Q: The target is the small subunit of a phage terminase from Bacillota. The site mixes tyrosines and aliphatic side chains with charged residues and exposed loop backbone. How can a nanobody cover the greasy parts while satisfying the polar groups among them?

The target sequence is: MSMSPEQKEVNKIIKNTIKEMQEVNTYKPQFDATVKIYAETQQIYNRAYKDFIISGGKMMEEYTNNSGFTNIRKTATYLAIENLRSDLVNYRNILGLTPLGLKKINDEMKAKKKTSKLTQVMSKNG

The starting nanobody is: QVQLVESGGGLVQAGGSLRLSCGASGTTFSSYLMGWYRQASGKQRELVASISTNGITVYADSVKGRFTISRDNAKNTVYLQMNSLKPEDTAVYYCKASRLEDSFQYDYWGQGTQVTVSS

Folding the sequences together gives this model.
Amino acid sequence: MSMSPEQKEVNKIIKNTIKEMQEVNTYKPQFDATVKIYAETQQIYNRAYKDFIISGGKMMEEYTNNSGFTNIRKTATYLAIENLRSDLVNYRNILGLTPLGLKKINDEMKAKKKTSKLTQVMSKNG
Amino acid sequence: QVQLVESGGGLVQAGGSLRLSCGASGTTFSSYLMGWYRQASGKQRELVASISTNGITVYADSVKGRFTISRDNAKNTVYLQMNSLKPEDTAVYYCKASRLEDSFQYDYWGQGTQVTVSS
């Protein structure tokens, strides 16, 4: 069974993302579903951005409202790119691949260790 | 106003290399999406390569692996390194700068530089 070029790209992103997470010690198998969604979102963004550039890179368009006034607005393609960028930043935060996301994961690991040690001490004394 | 001047074009044998430069004058170069386009005789202008303000690159499939776009914001210059040139790369190459500011998109084009690849 052959994979599509899109699926091959997704698989490469998954591999690279897991490597990044291992380098900062945030990888756990529990993240595999999130890594997959991130990689799929990244692949969609890569294609949309390439298509946006190839089609002329139009960020703004004229729009005439119901009252007959013409205004400027973001093109649907550019708005989609902005939304995908936001999603990608959120996924990277969740995976610990930003300074803020990494700090949050590390703080949670420290809190679990403190609770476990406290539970051990309380069990010995009780 | 942004003015763009391309240089580095010329005649080269197939398999050879050329490096195009595009110097920008005027305002803040670092805030512009930069690109190289080409137009062969009788054809529509097509994207060759693009580099964003953050260094993200896009390449046309026909040049991927052979051409490299780069930018030097301190020198207000974008480059196109063209390796393994083929006769089908023959075209006028244009530099483009694009920026969104206050809900208006500003696009600027250079005058073009001829690249001719002989077989």
């Amino acid at each position: 069974m052959s994979m599509s070029p899109e699926q091959k790209e997704v698989n490469k992103i998954i591999k690279n993302t897991i490597k990044e997470m291992q380098e900062v010690n945030t990888y756990k198998p529990q993240f595999d579903a999130t890594v997959k969604i991130y990689a799929e979102t990244q692949q969609i963004y890569n294609r949309a951005y390439k298509d946006f550039i190839i089609s002329g890179g139009k960020m703004m368009e004229e729009y005439t409202n119901n009252s007959g006034f013409t205004n400027i607005r973001k093109t649907a393609t550019y708005l989609a790119i902005e939304n995908l960028r936001s999603d990608l930043v959120n996924y990277r935060n969740i995976l610990g691949l930003t300074p803020l996301g990494l700090k949050k994961i590390n703080d949670e690991m420290k809190a679990k260790k403190k609770t476990s040690k406290l539970t051990q001490v309380m069990s010995k004394n009780g | 106003q942004v003015q763009l001047v391309e240089s580095g074009g010329g005649l080269v044998q197939a398999g050879g290399s050329l490096r195009l430069s595009c110097g920008a004058s005027g305002t803040t170069f670092s805030s512009y999406l930069m690109g190289w386009y080409r137009q062969a005789s009788g054809k529509q202008r097509e994207l060759v390569a693009s580099i964003s303000t953050n260094g993200i690159t896009v390449y046309a499939d026909s040049v991927k692996g052979r051409f490299t776009i780069s930018r030097d914001n301190a020198k207000n210059t974008v480059y196109l390194q063209m390796n393994s040139l083929k006769p089908e790369d023959t075209a006028v190459y244009y530099c483009k700068a694009s920026r969104l500011e206050d809900s208006f998109q500003y696009d600027y084009w250079g005058q073009g530089t001829q690249v001719t690849v002989s077989s």

A: That depends on shape as well as chemistry. Every structure and binding effect here is predicted, not measured. Numbering is sequential along each chain, with no antibody scheme.

At the start, the binder's L33, L47 and V58 gather around the target's I53, while its I56 and V58 meet the target's Y49. In CDR3, L100 rests against the target's M59, M60 and Y78, and Q105 hydrogen-bonds to the target's backbone at G57 and M59.

Q: In the first round, does S98I/L100I/S103A reduce the binder's affinity?

A: Yes, predicted affinity drops sharply, and the starting design stays. All three changes lie in CDR3, where L100 has substantial contacts and the serines only graze the target's M59, M60 and I72. The variant has no reliable bound structure. Isoleucine branches closer to the backbone than leucine and may fit poorly, but no single change can be blamed.

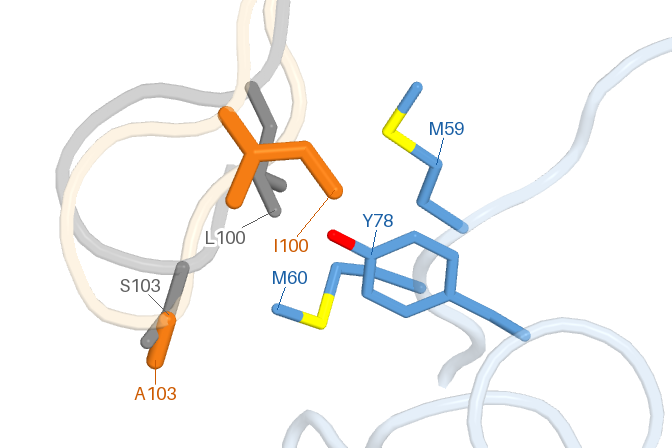
L100I and S103A near the target's M59, M60 and Y78, with old side chains gray, new ones orange and target residues blue. These views use one predicted model apiece and draw its polar contacts as dashes; the description keeps to bonds found in a majority of the models.

Q: How does F29G/S31I compare with the starting design?

A: It is predicted to bind better and becomes the best design so far. Neither CDR1 position holds a steady contact before or after. Elsewhere, the binder's Y32 gains contact with the target's M59 and a hydrogen bond to its G57 backbone. The binder's Q105 moves its packing from the target's M59 to K58, and its L100 leaves the target's Y78. The benefit may be indirect, perhaps through a reshaped CDR1.

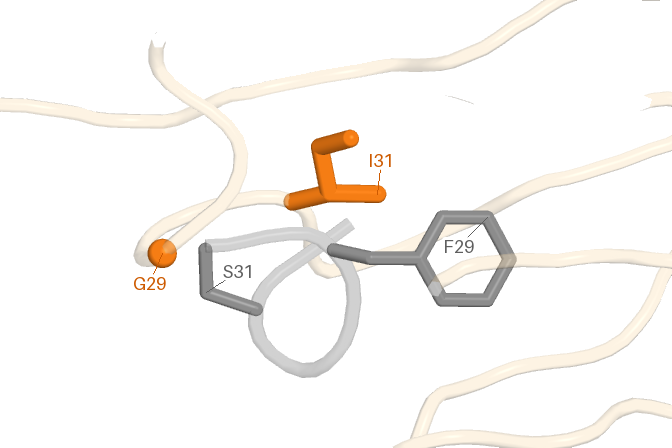
F29G and S31I, with the old binder laid onto the new pose and no target residue near enough to draw.

Q: Is binding enhanced by S52W?

A: No, predicted binding is greatly diminished, and the change is dropped. The binder's S52, in CDR2, only brushes the target's Y49, and with tryptophan no convincing complex emerges. The large indole may lack room in this arrangement.

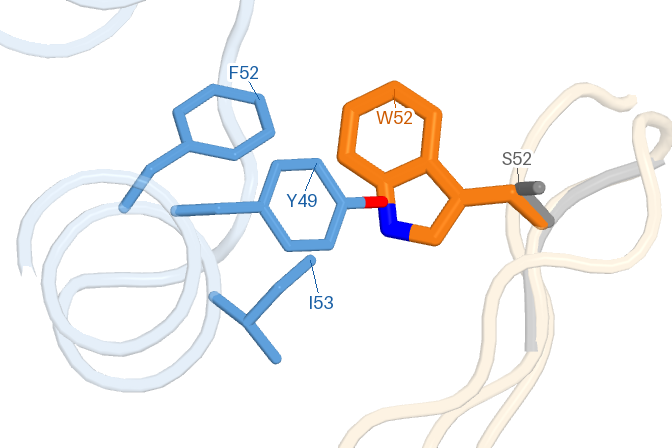
S52W laid onto the earlier design's pose, beside the target's Y49, F52 and I53.

Q: Is S103I a neutral change?

A: No, it is predicted to be highly detrimental, so serine stays. This CDR3 residue lies at the edge of the target's M60 and I72. Isoleucine might seem suited to those hydrophobic neighbours, yet the variant cannot be placed with confidence. Serine may support the loop's shape, which would also fit the loss in the round containing S103A.

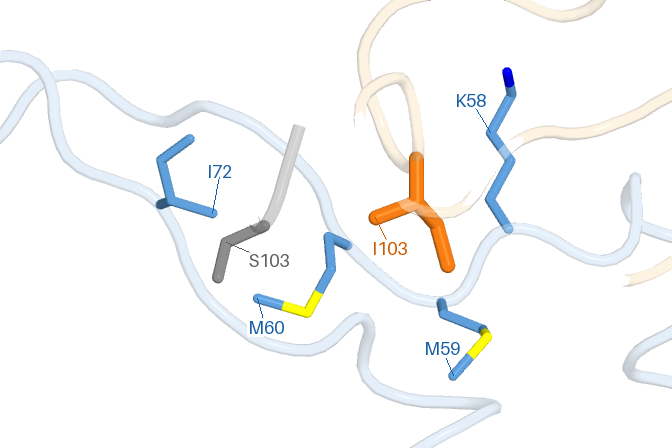
S103I laid onto the earlier design's pose, near the target's K58, M59, M60 and I72.

Q: What should F104R do to target engagement?

A: Engagement is predicted to strengthen, and the change is carried forward. The binder's F104, in CDR3, lies against the target's I72. Arginine keeps that contact and adds a salt bridge to the target's E62. It probably suits this spot because it offers both a hydrocarbon stem for packing and a positive tip for the carboxylate.

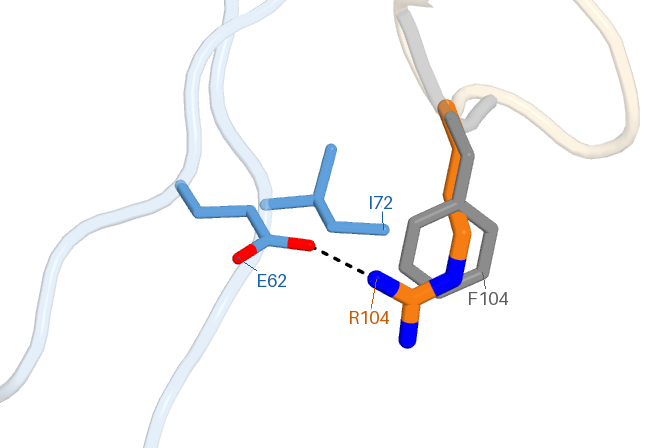
F104R with the target's E62 and I72.

Q: Does S52Y reduce affinity?

A: Yes, by a large predicted margin, so it is not kept. The light contact between the binder's serine and the target's Y49 gives way to a complex too uncertain to interpret. As with tryptophan, an aromatic ring may be too bulky here.

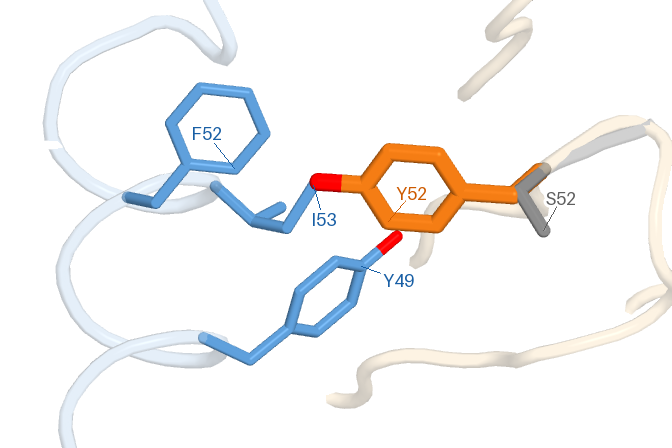
S52Y laid onto the earlier design's pose, beside the target's Y49, F52 and I53.

Q: How does S52E compare with the best design so far?

A: It falls far short in predicted affinity and is set aside. Where serine makes only glancing contact, glutamate packs against the target's Y49, hydrogen-bonds to it and forms a salt bridge with the target's R85. The binder's Q105 also gains hydrogen bonds to the target's backbone. These contacts do not explain the loss, although stripping water from a carboxylate can cost more than new bonds repay.

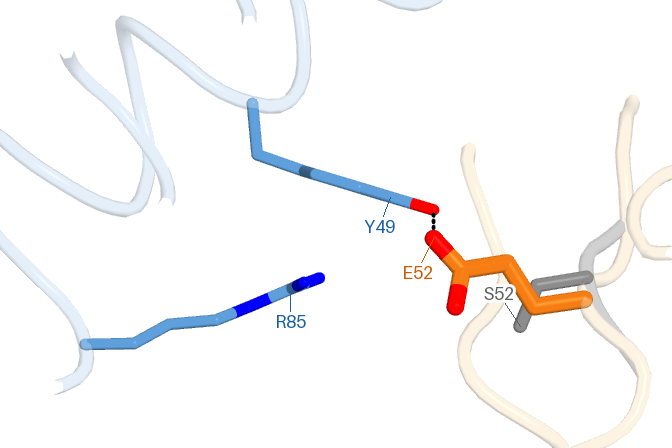
S52E with the target's Y49 and R85.

Q: Is binding enhanced by L33W/S52E/N54T?

A: Yes, predicted binding is greatly enhanced, making this the best design so far. The binder shifts on the target. In CDR1, L33 touches the target's I53 and G57, whereas W33 spreads across its Y49, F52 and I53. The binder's E52 lies against the target's Y45 and Y49 and hydrogen-bonds to Y45. Position 54, in CDR2, has no lasting contact either way.

The binder's Y32 also leaves the target's G57 and M59, meeting its Y49 and F52 and hydrogen-bonding to its Y45, while framework L47 loses the target's I54. Since S52E alone does badly, its effect seems to depend on its partners. Tryptophan plausibly drives the shift, but no variant isolates it.

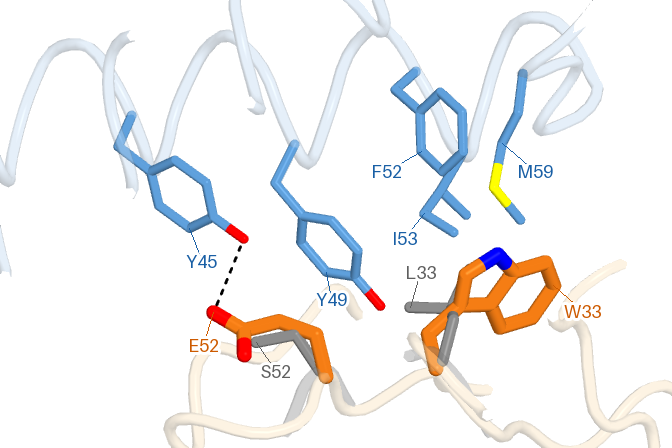
L33W and S52E, with the old binder laid onto the new pose, among the target's Y45, Y49, F52, I53 and M59.

Q: Is I56S neutral for binding?

A: No, the predicted harm is large, and isoleucine stays. The binder's I56, in CDR2, now rests on the target's Y45 and N46. Serine holds neither contact, and although the binder's Y32 regains the target's M59, that does not compensate. Serine is probably too short and polar to cover this stretch of helix.

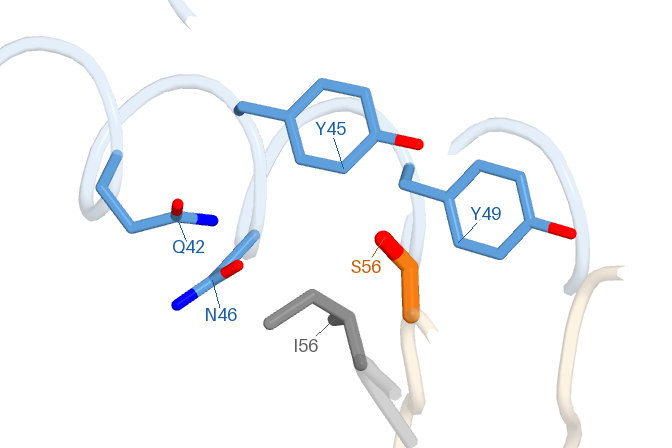
I56S near the target's Q42, Y45, N46 and Y49.

Q: What consequence is expected from Y32D/E52V/I56Y?

A: Much weaker engagement is expected, so none is kept. The binder's Y32 hydrogen-bonds to the target's Y45 and nestles among its Y49, F52, Y78 and R85, whereas aspartate reaches only its M59. The binder's V52 keeps the target's Y49 but loses Y45, and its Y56 meets the target's N46 and Y49 instead of Y45 and N46. The binder's W33 trades the target's Y49 for G57. All three changed positions let go of the target's Y45, a plausible shared cause.

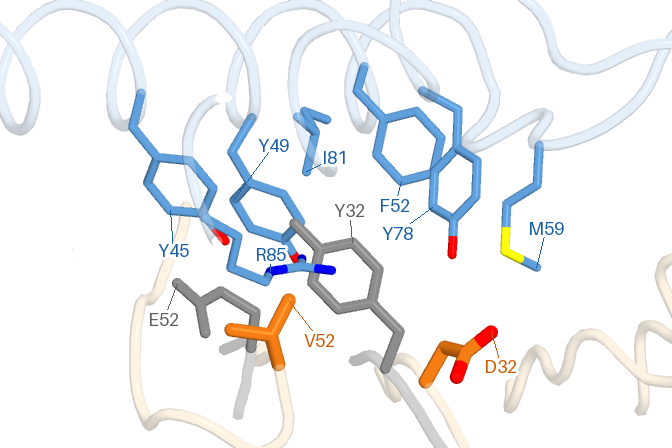
Y32D and E52V with target residues including Y45, Y49, F52, M59 and R85.

Q: Does S50N/I56R/S103T lower affinity?

A: Yes, predicted affinity falls steeply, and the variant is discarded. Beforehand, the binder's S50, in CDR2, hydrogen-bonds to the target's Y49 and touches its I53. The binder's I56 covers the target's Y45 and N46, and its S103 skims the target's M60 and I72. Afterwards there is no dependable pose. Each replacement is larger, so crowding is possible, but the effects cannot be separated.

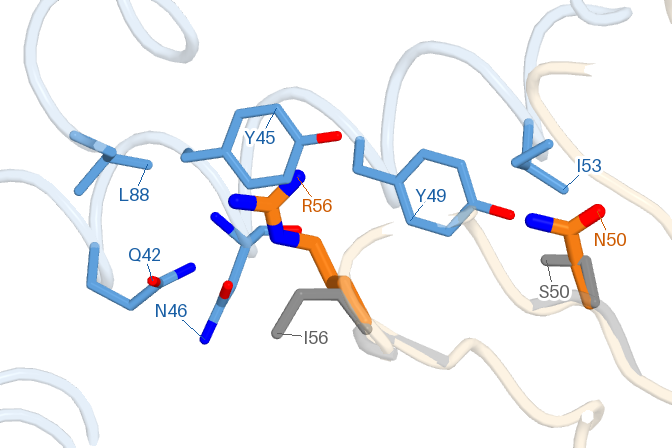
I56R and S50N laid onto the earlier design's pose, near target residues including Y45, N46, Y49 and I53.

Q: How does Y32K/T57I measure up to the best design so far?

A: Its predicted binding is far weaker, so it goes no further. Lysine at binder position 32 gives up the aromatic cluster and touches only the target's M59. In CDR2, T57 grazes the target's Y49, while isoleucine makes no stable contact. The binder's W33 also loses the target's Y49 and F52, and its S50 loses the hydrogen bond to that Y49. The binder's Y32 may help seat its neighbours, though T57I could contribute.

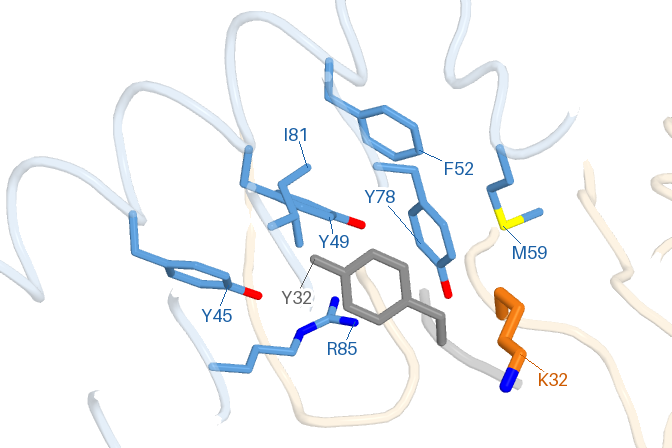
Y32K with target residues including Y45, Y49, F52, M59 and Y78.

Q: Does S50Q/I56M/V58S enhance binding?

A: No, modelled binding is much diminished, and all three are dropped. The original CDR2 residues together cover the target's Y45, N46, Y49, K50 and I53, with the binder's V58 on Y49 and K50. The variant finds no trustworthy placement. Altering the size and branching of all three may spoil the fit along that helix.

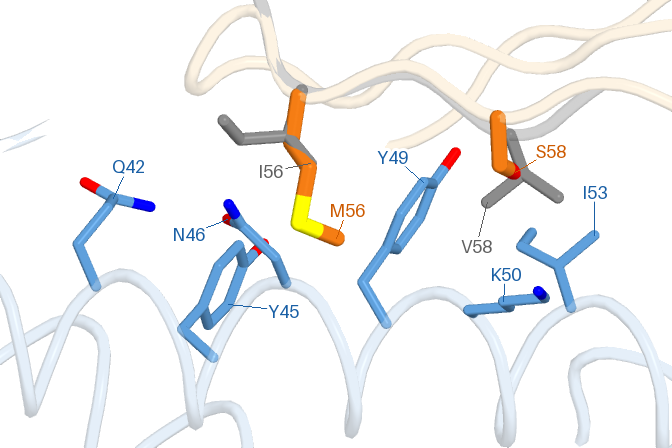
I56M and V58S laid onto the earlier design's pose, near target residues including Y45, N46, Y49 and K50.

Q: Is Y32N/V58E/L100F neutral?

A: No, it is computed to be very damaging and is not adopted. It alters three contact points: the binder's Y32 in the aromatic cluster, its V58 on the target's Y49 and K50, and its L100 on the target's M59, M60 and Y78. Glutamate could in principle pair with that lysine, but there is no credible complex to show this or to reveal which change costs most.

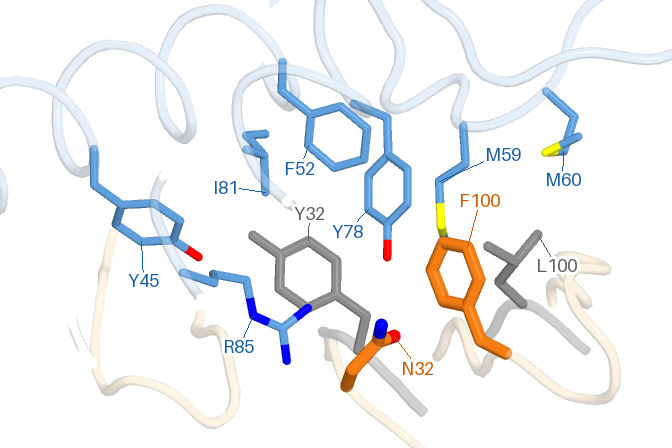
Y32N and L100F laid onto the earlier design's pose, near target residues including Y45, F52, M59, M60 and Y78.

Q: What is the prediction for Y32V?

A: Probably weaker engagement, so tyrosine stays. Valine touches the target's M59 and Y78 but gives up its Y49, F52 and R85, along with the hydrogen bond to its Y45. This single change suggests that a small hydrophobic side chain cannot replace tyrosine's combination of ring, reach and hydroxyl.

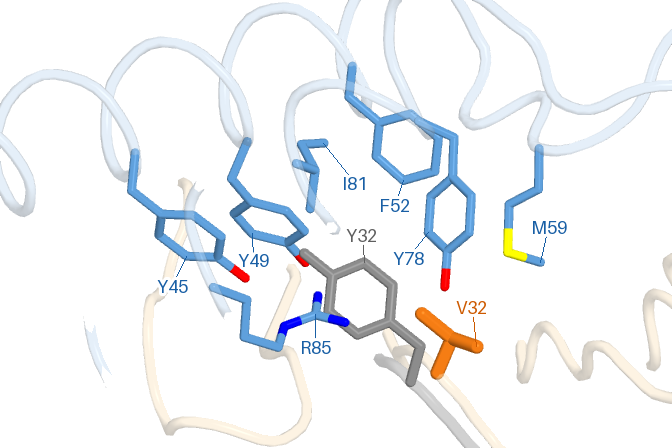
Y32V with target residues including Y45, Y49, F52, M59 and Y78.

Q: Which design is best overall?

A: The one carrying F29G/S31I/L33W/S52E/N54T/F104R. It is predicted to bind far better than the start, and its interface is modelled with confidence.

Its sequence is: QVQLVESGGGLVQAGGSLRLSCGASGTTGSIYWMGWYRQASGKQRELVASIETTGITVYADSVKGRFTISRDNAKNTVYLQMNSLKPEDTAVYYCKASRLEDSRQYDYWGQGTQVTVSS

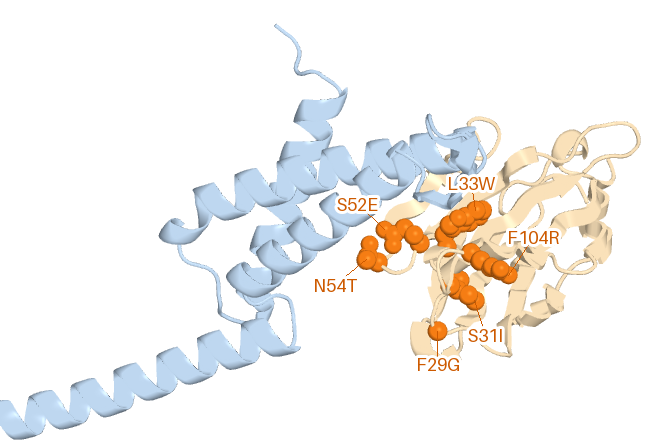
The whole final complex, with the target pale blue, the binder pale orange and side chains that differ from the start as orange spheres.

Q: What does this target want from a binder?

A: The predictions favor aromatic side chains against its aromatic helix face, with the binder's Y32 and W33 together engaging the target's Y45, Y49, F52 and I53. Alongside them, they favor the binder's small S50 for hydrogen bonding and its aliphatic I56 and V58 for packing. The binder's E52 is favored only in company with L33W/N54T, and F29G/S31I seems to help indirectly.

In CDR3, the best design retains hydrophobic L100 on the target's methionines and polar Q105 on its loop backbone. Arginine is favored at binder position 104, although its salt bridge is not among the final model's contacts.

The predictions argue against replacing the binder's Y32, shrinking its I56 to serine, or putting isoleucine at its position 103. In the earlier pose, they also disfavor aromatics or a lone change to glutamate at binder position 52. Overall, they favor side chains that fit together across the site, and an extra contact does not by itself mean stronger predicted binding.